Substitutions in a nanobody against a guanylate cyclase domain-containing protein

The target is a guanylate cyclase domain-containing protein.

Target sequence: MNNEMNQTQSSADASATVAFIDLAGFSAIADVHGDASAIAVLEIFESMVREALRGYEPPIKWIGDEAMLSFRDPETAIQALGRLLQACRKEPRLPLTRAGLNHGPVIRRADDLFGSTVNIAARVAALASPGQLLATRPIAEAAAARGILVRDLGAVAVRSVAGEIPLYEIELAPSVDPAWIDPVCKMHAPYASYRRAPPRGPWFCSPGCEEAYRKSPQTYALPR

Starting nanobody, numbered sequentially along the chain: QVQLVESGGGSVQAGGSLRLSCAASGNISSILAMGWFRQAPGKEREGVAALFISGGSPYYADSVKGRFTVSLDNAKNTVYLQMNSLKPEDTALYYCAAVGKGGDVRAFDPSSYNYWGQGTQVTVSA

The two are predicted to dock like this:
């Protein structure tokens, strides 16, 4: 038997930084403004993801408005997502994004990725608020080393994982003031607006979002 | 509640080596990250190296990459800075600093750090 020809990959050779990113408020856009508007927003987002990922691996897959992305290491992920999030934050037609990242061993099969690293990334993304990017420690270390602001959120329980995982918020794009986020579609006011006192009630990007909110405030209320 | 004490500074000729130590005491379990900073006369304090205490790779300023190495001895609660191939421009007062858990971190931003040592002088002669 010839063990010198055993070139099968090991879990160490298959490490990746996995990211999940989606549009906060996407289903509300469909509900309030119609499917044509939601598709237009999605097409803008898909185009921005494609452009930011020029020179990187293309998205592994899309599940509705959520992209699953893979990078060879945390530093590469930070570079690409930094470009993406800064561009998205400047695009007035796009609601805020949410993202979650993890780095570790993966199993590659049929152009997809599998394993606990992938599952943890998805669960981390599910914890993100609109405009937030959450990550595990290897990504936070890479970001801090590049001079990016990293906020320690402490250890957090993650579904189906024993114990707690240290979790961090990484500021790849300018922060957003919650008083200036539309509670329906999750778009935000232009940054110039932040110089003014925020409105007494919720800020809305459009009359349609305001009408939807007034008809059913509980639909858009979130526990604090 | 966390005290940091540097040692190991001194004078050395260009091309030489020094090893700085930073011993941490007090509420050590509250530390998220530690770093080394330096301040030359007439200049602003600048970051040199940093690491997260729970592990991971240390990070270095471009001006010291390949010459300086950070290491952690958990048993002694001590962070070391090994400085090789020293140059006259490395002459500075070197500080150890730490940031507590729950804090905001930019690796080389002094305002991120809650705890500071007294500093130890490093002088590199031509």
């Amino acid at each position: 038997m010839n063990n010198e020809m055993n070139q099968t990959q090991s879990s160490a050779d298959a490490s990746a930084t996995v990211a999940f990113i989606d549009l906060a408020g996407f289903s509300a856009i469909a509900d309030v403004h119609g499917d044509a508007s939601a598709i237009a927003v999605l097409e803008i987002f898909e185009s921005m993801v494609r452009e930011a990922l020029r020179g990187y691996e293309p998205p592994i897959k899309w599940i509705g408005d959520e992209a699953m992305l893979s990078f060879r290491d945390p530093e590469t992920a930070i570079q690409a997502l930094g470009r993406l999030l800064q561009a998205c934050r400047k695009e007035p037609r796009l609601p805020l994004t949410r993202a979650g990242l993890n780095h570790g061993p993966v199993i590659r099969r049929a152009d997809d990725l599998f394993g606990s690293t992938v599952n943890i990334a998805a669960r981390v993304a599910a914890l993100a608020s609109p405009g937030q990017l959450l990550a595990t420690r290897p990504i936070a270390e890479a970001a801090a080393a590049r001079g990016i602001l990293v906020r320690d959120l402490g250890a957090v329980a993650v579904r189906s994982v024993a114990g707690e995982i240290p979790l961090y918020e990484i500021e790849l794009a300018p922060s957003v003031d919650p008083a200036w986020i539309d509670p329906v579609c999750k778009m935000h006011a232009p940054y110039a607006s932040y110089r003014r006192a925020p409105p007494r009630g919720p800020w809305f990007c459009s009359p349609g979002c305001e009408e939807a909110y007034r008809k059913s405030p509980q639909t858009y209320a979130l526990p604090r | 509640q966390v005290q940091l004490v540097e040692s190991g500074g001194g004078s050395v000729q260009a091309g030489g080596s020094l090893r700085l130590s930073c011993a941490a005491s007090g509420n050590i379990s509250s530390i998220l990250a530690m770093g080394w900073f330096r301040q030359a006369p007439g200049k602003e304090r600048e970051g040199v190296a940093a690491l997260f205490i729970s592990g991971g790779s240390p990070y270095y300023a471009d001006s010291v990459k390949g010459r300086f190495t950070v290491s952690l001895d958990n048993a002694k609660n001590t962070v070391y800075l090994q400085m090789n191939s020293l140059k006259p421009e490395d002459t500075a007062l070197y500080y150890c600093a730490a940031v507590g858990k729950g804090g905001d971190v930019r690796a080389f931003d002094p305002s991120s750090y809650n705890y500071w040592g007294q500093g130890t002088q490093v002088t590199v002669s031509a």

All structures and binding effects here are computed estimates that await experimental testing.

The first round makes D104S and V105I in the nanobody's CDR3. Asp104 lies against target Leu149 and Arg151, and Val105 shares a main-chain hydrogen bond with target Val150. The bottom line is improved predicted binding, and the pair becomes the running best. Ser104 keeps only the Leu149 contact, while Ile105 keeps the hydrogen bond. These contacts do not explain the gain, and neither substitution can be credited alone.

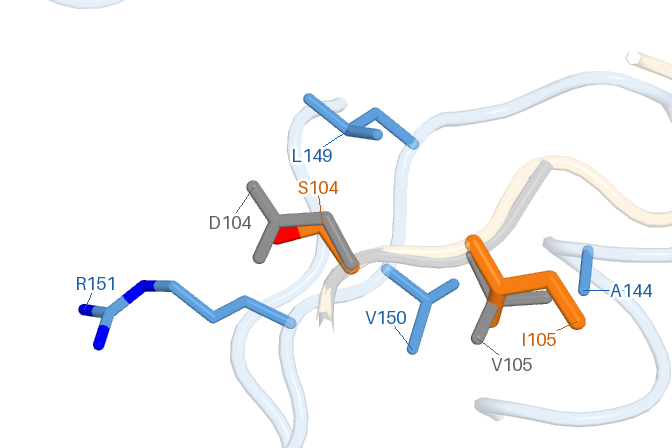
V105I and D104S beside target Ala144, Leu149, Val150 and Arg151, with old side chains gray, new ones orange and target residues blue. Dashes in these pictures mark polar contacts in a single prediction; the discussion ignores those that don't recur across predictions.

Next, I105E replaces the isoleucine whose backbone pairs with target Val150. In this variant the modelled interaction is greatly weakened, so Ile105 stays. The nanobody cannot be placed reliably on the target. Perhaps a carboxylate is costly to desolvate so close to paired backbones.

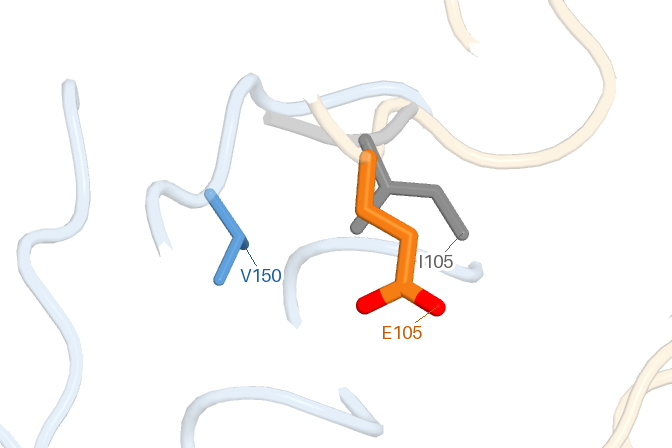
I105E superimposed on the earlier design's pose, with target Val150.

G56A adds a methyl group to a CDR2 glycine that grazes target Arg137 and Glu141. Predicted affinity stays about the same, and Gly56 is retained. Ala56 only brushes Glu141, so the methyl probably finds little to engage.

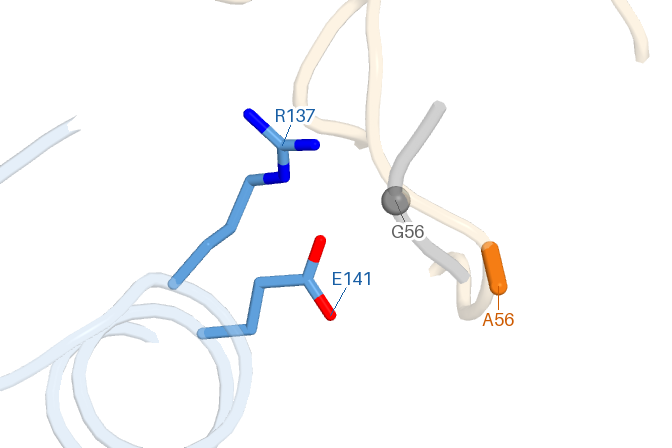
G56A near target Arg137 and Glu141.

F52Y and G55N come together in CDR2. Phe52 rests against target Glu141, Ala144 and Tyr168, while Gly55 just reaches target Arg137. The computed verdict is strongly unfavorable, and both are dropped. There is no dependable model of the complex to inspect. The added hydroxyl may crowd the ring's site, or the loop may need glycine's flexibility.

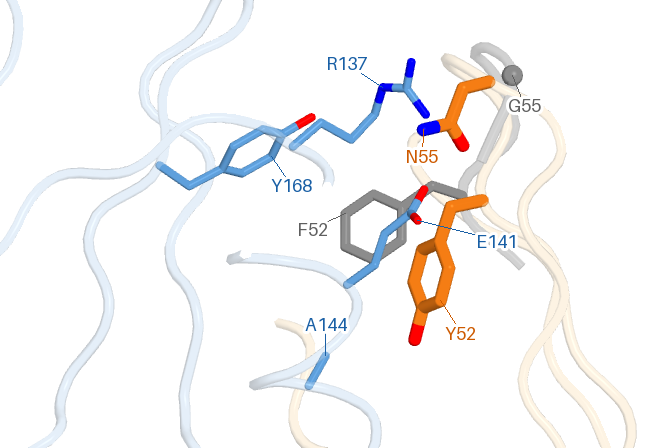
F52Y and G55N overlaid on the earlier pose, with target Arg137, Glu141, Ala144 and Tyr168.

S57N and S104I replace two nanobody serines, the first in glancing contact with target Glu141 and the second against target Leu149. The variant is expected to associate less readily than the running best, which stands. Asn57 remains marginal and Ile104 adds contact with target Arg151, but nanobody Arg106 loses its hydrogen bond to the backbone of target Gly147. That loss may outweigh the extra packing.

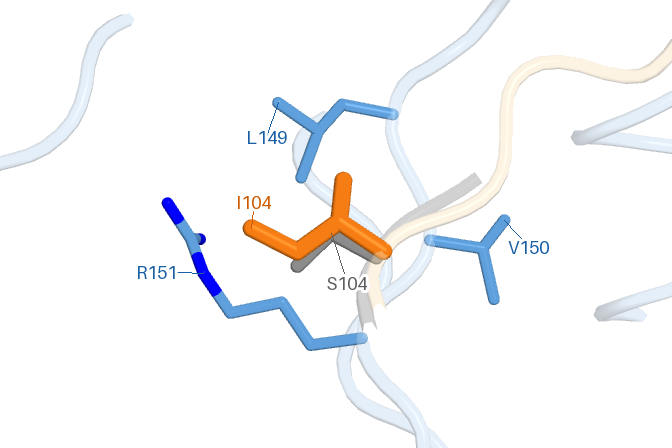
S104I with target Leu149, Val150 and Arg151.

The next round combines S57R and K101A. Nanobody Ser57 and Lys101 make only light contact with target Glu141 and Asp152, respectively. The upshot is much poorer predicted binding, and neither is kept. Arg57 forms a salt bridge with target Glu75, nanobody Tyr59 gains a hydrogen bond to the backbone of target Ala142, and Ala101 still skims Asp152. The contacts leave the drop unexplained, although losing a positive charge near Asp152 could contribute.

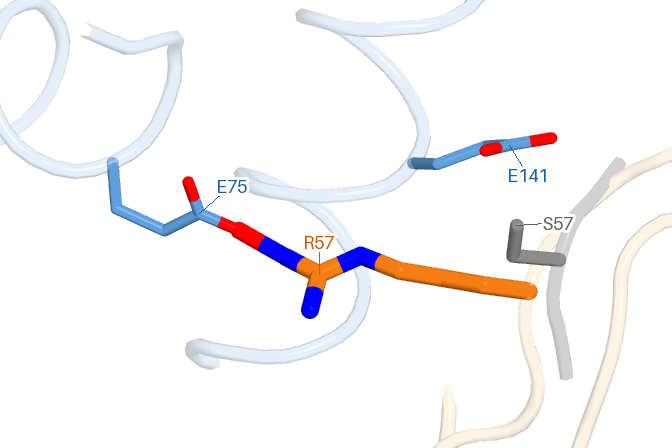
S57R with target Glu75 and Glu141.

F52N puts a small amide in place of the nanobody ring that lies on target Glu141, Ala144 and Tyr168. In this variant the computed interaction is severely weakened, and Phe52 stays. No trustworthy binding geometry emerges. Since this substitution stands alone, it suggests that the site needs the ring's broad nonpolar surface.

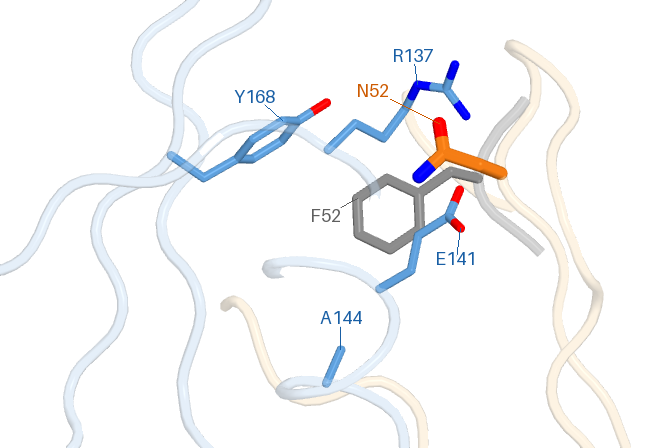
F52N placed on the earlier pose, with target Arg137, Glu141, Ala144 and Tyr168.

S54E and G103N alter CDR2 and CDR3. In the running best, Ser54 scarcely meets target Arg137, and Gly103 pairs its backbone with that of target Asp152. Predicted affinity goes up, and both are carried forward. Glu54 forms a salt bridge and a backbone hydrogen bond with Arg137, the backbone of nanobody Gly56 now bonds to target Glu141, and Asn103 preserves the pairing. The new CDR2 contacts are a plausible cause, though the two substitutions are not tested separately.

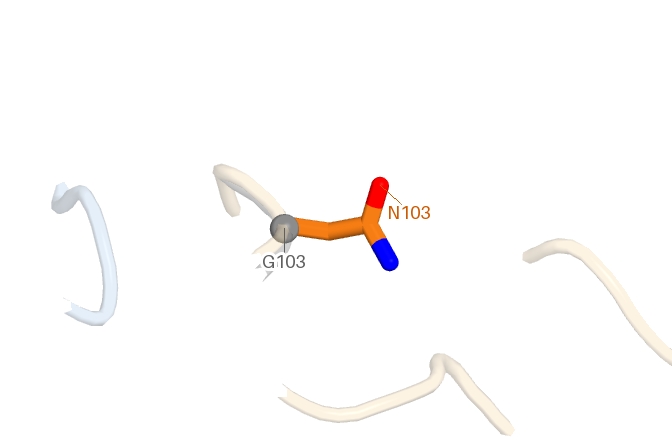
G103N, with no target residue near enough to be drawn.

L32I swaps the CDR1 leucine lying against target Asp152 for its isomer. The prediction comes out strongly unfavorable, so Leu32 remains. Ile32 still contacts Asp152, which gives no obvious explanation. Branching at the beta carbon may disturb the packing of the loop.

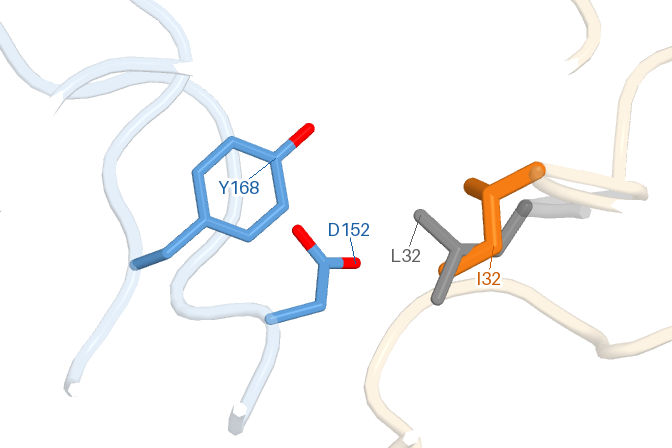
L32I with target Asp152 and Tyr168.

A107I and F108W enlarge two CDR3 neighbors. Ala107 sits against target Ala144 and shares a main-chain hydrogen bond with it, while Phe108 grazes target Ala145. The variant is predicted to associate less readily than the running best and is set aside. Ile107 adds packing against Ala145 and Trp108 bonds to that residue's backbone, but the bond from nanobody Gly56 to target Glu141 disappears. One or both new side chains may fit awkwardly despite the added contacts.

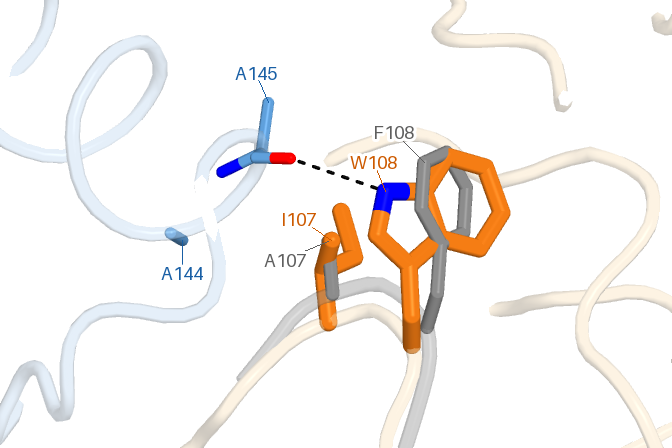
A107I and F108W with target Ala144 and Ala145.

A107L changes only the nanobody alanine that touches and hydrogen-bonds to target Ala144. The net result is greatly improved predicted binding, making this the running best. Leu107 keeps the bond and covers both Ala144 and Ala145. Nanobody Phe108 settles against Ala145 too, and the backbone bond to target Glu141 passes from nanobody Gly56 to Ser57. Leucine probably suits the flat, nonpolar patch that these two alanines present on the target helix. Nanobody Glu54 loses its salt bridge, so that interaction appears dispensable.

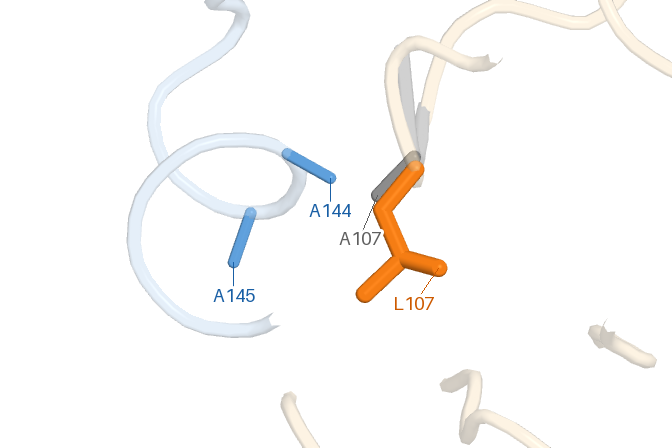
A107L with target Ala144 and Ala145.

Y59V and L107V shorten two nanobody side chains on that helix. Tyr59 spans target Glu141, Ala142 and Ala145, and Leu107 covers target Ala144 and Ala145. In this variant the modelled interaction is weakened, and the running best is unchanged. Val59 reaches only Ala145, and Val107 only Ala144, without its main-chain bond. Nanobody Arg106 and Phe108 also lose packing against target Gly147 and Ala145, respectively. The valines seem too short to cover this surface.

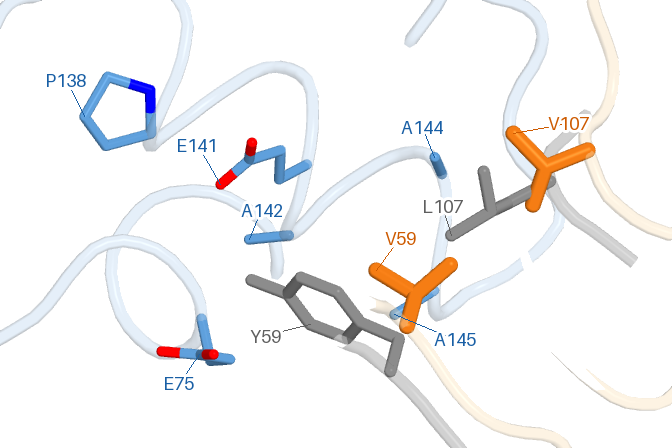
Y59V and L107V with target residues including Glu141, Ala142, Ala144 and Ala145.

N103D and R106Y follow in CDR3. Asn103 pairs with the main chain of target Asp152, while Arg106 lies along target Gly147 and Leu149 and bonds to the Gly147 backbone. Predicted affinity falls sharply, and both are discarded. Asp103 keeps its pairing, Tyr106 adds contact with target Ile148, and nanobody Glu54 regains its salt bridge, but the Gly147 bond is gone. That loss, or repulsion between Asp103 and the target's Asp152, could be responsible.

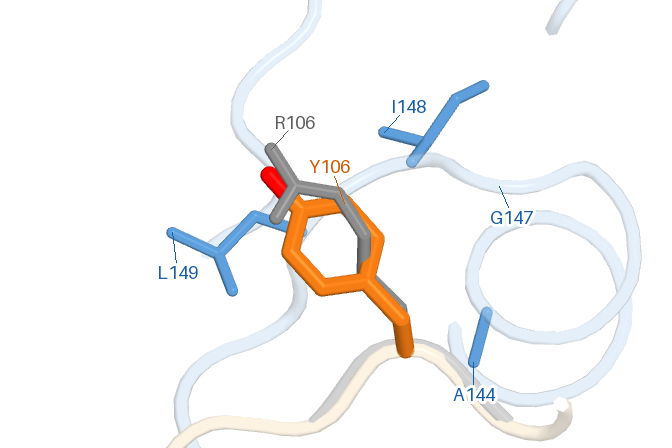
R106Y with target Ala144, Gly147, Ile148 and Leu149.

I105V and R106G trim the nanobody isoleucine paired with target Val150 and the arginine lying along target Gly147 and Leu149. The computed call is strongly unfavorable, and neither is adopted. Val105 holds its backbone bond, but Gly106 makes only faint contact with target Ala144, Ile148 and Leu149. Losing the arginine's packing and hydrogen bond is a likely cause, though the valine may contribute.

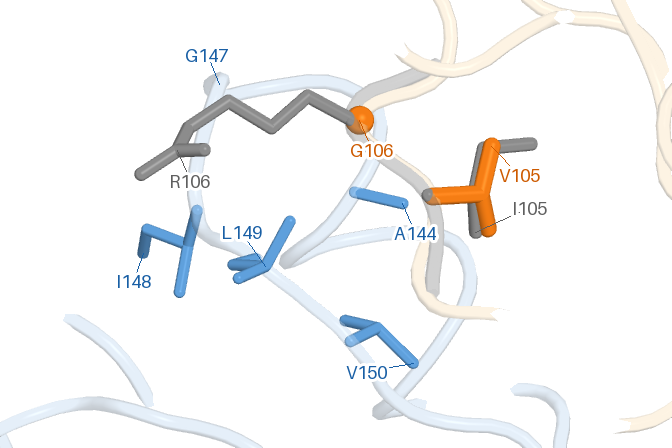
R106G and I105V with target Ala144, Gly147, Ile148, Leu149 and Val150.

N103R places a long, positive side chain on the nanobody residue paired with target Asp152. The variant is expected to associate about as readily as the running best, so Asn103 stays. Arg103 makes the same main-chain bond, suggesting that this position works mainly through its backbone.

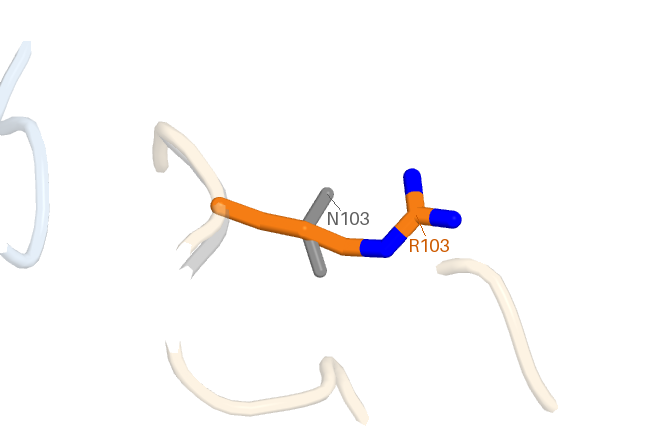
N103R, with no target residue near enough to be drawn.

The best design overall carries S54E, G103N, D104S, V105I and A107L, and is predicted to bind far better than the starting nanobody, with a confidently modelled interface.

Final sequence: QVQLVESGGGSVQAGGSLRLSCAASGNISSILAMGWFRQAPGKEREGVAALFIEGGSPYYADSVKGRFTVSLDNAKNTVYLQMNSLKPEDTALYYCAAVGKGNSIRLFDPSSYNYWGQGTQVTVSA

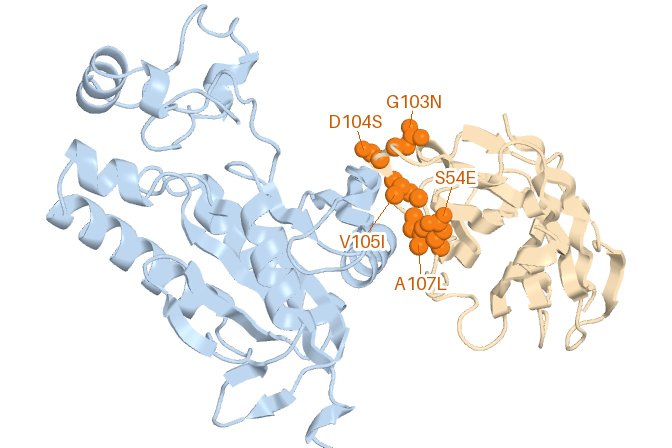
The whole final complex, with the target pale blue, the nanobody pale orange and side chains that differ from the start as orange spheres.

The predictions favor a binder whose CDR3 backbone hydrogen-bonds to the target, with positions 102 and 103 meeting Asp152, 105 meeting Val150, and 107 meeting Ala144. Along that nanobody loop, the clearest gain comes from leucine at 107, which joins Phe108 over the target's alanine patch. The preferred loop also has a small serine at 104, a nonpolar isoleucine at 105, and arginine at 106 to reach the backbone of target Gly147. Position 103 accepts asparagine or arginine. Elsewhere in the nanobody, the models favor Leu32, the aromatic rings of Phe52 and Tyr59 against the target helix, and backbone bonds from Glu54 and Ser57 to target Arg137 and Glu141.

The predictions argue most directly against glutamate at 105, asparagine at 52 and isoleucine at 32. On the weaker evidence of paired substitutions, they also discourage replacing Arg106, shortening Tyr59, enlarging Ser57, and placing tyrosine at 52 or a beta-branched residue at 107. On this surface, a close fit of side-chain shape appears to count for more than an added salt bridge.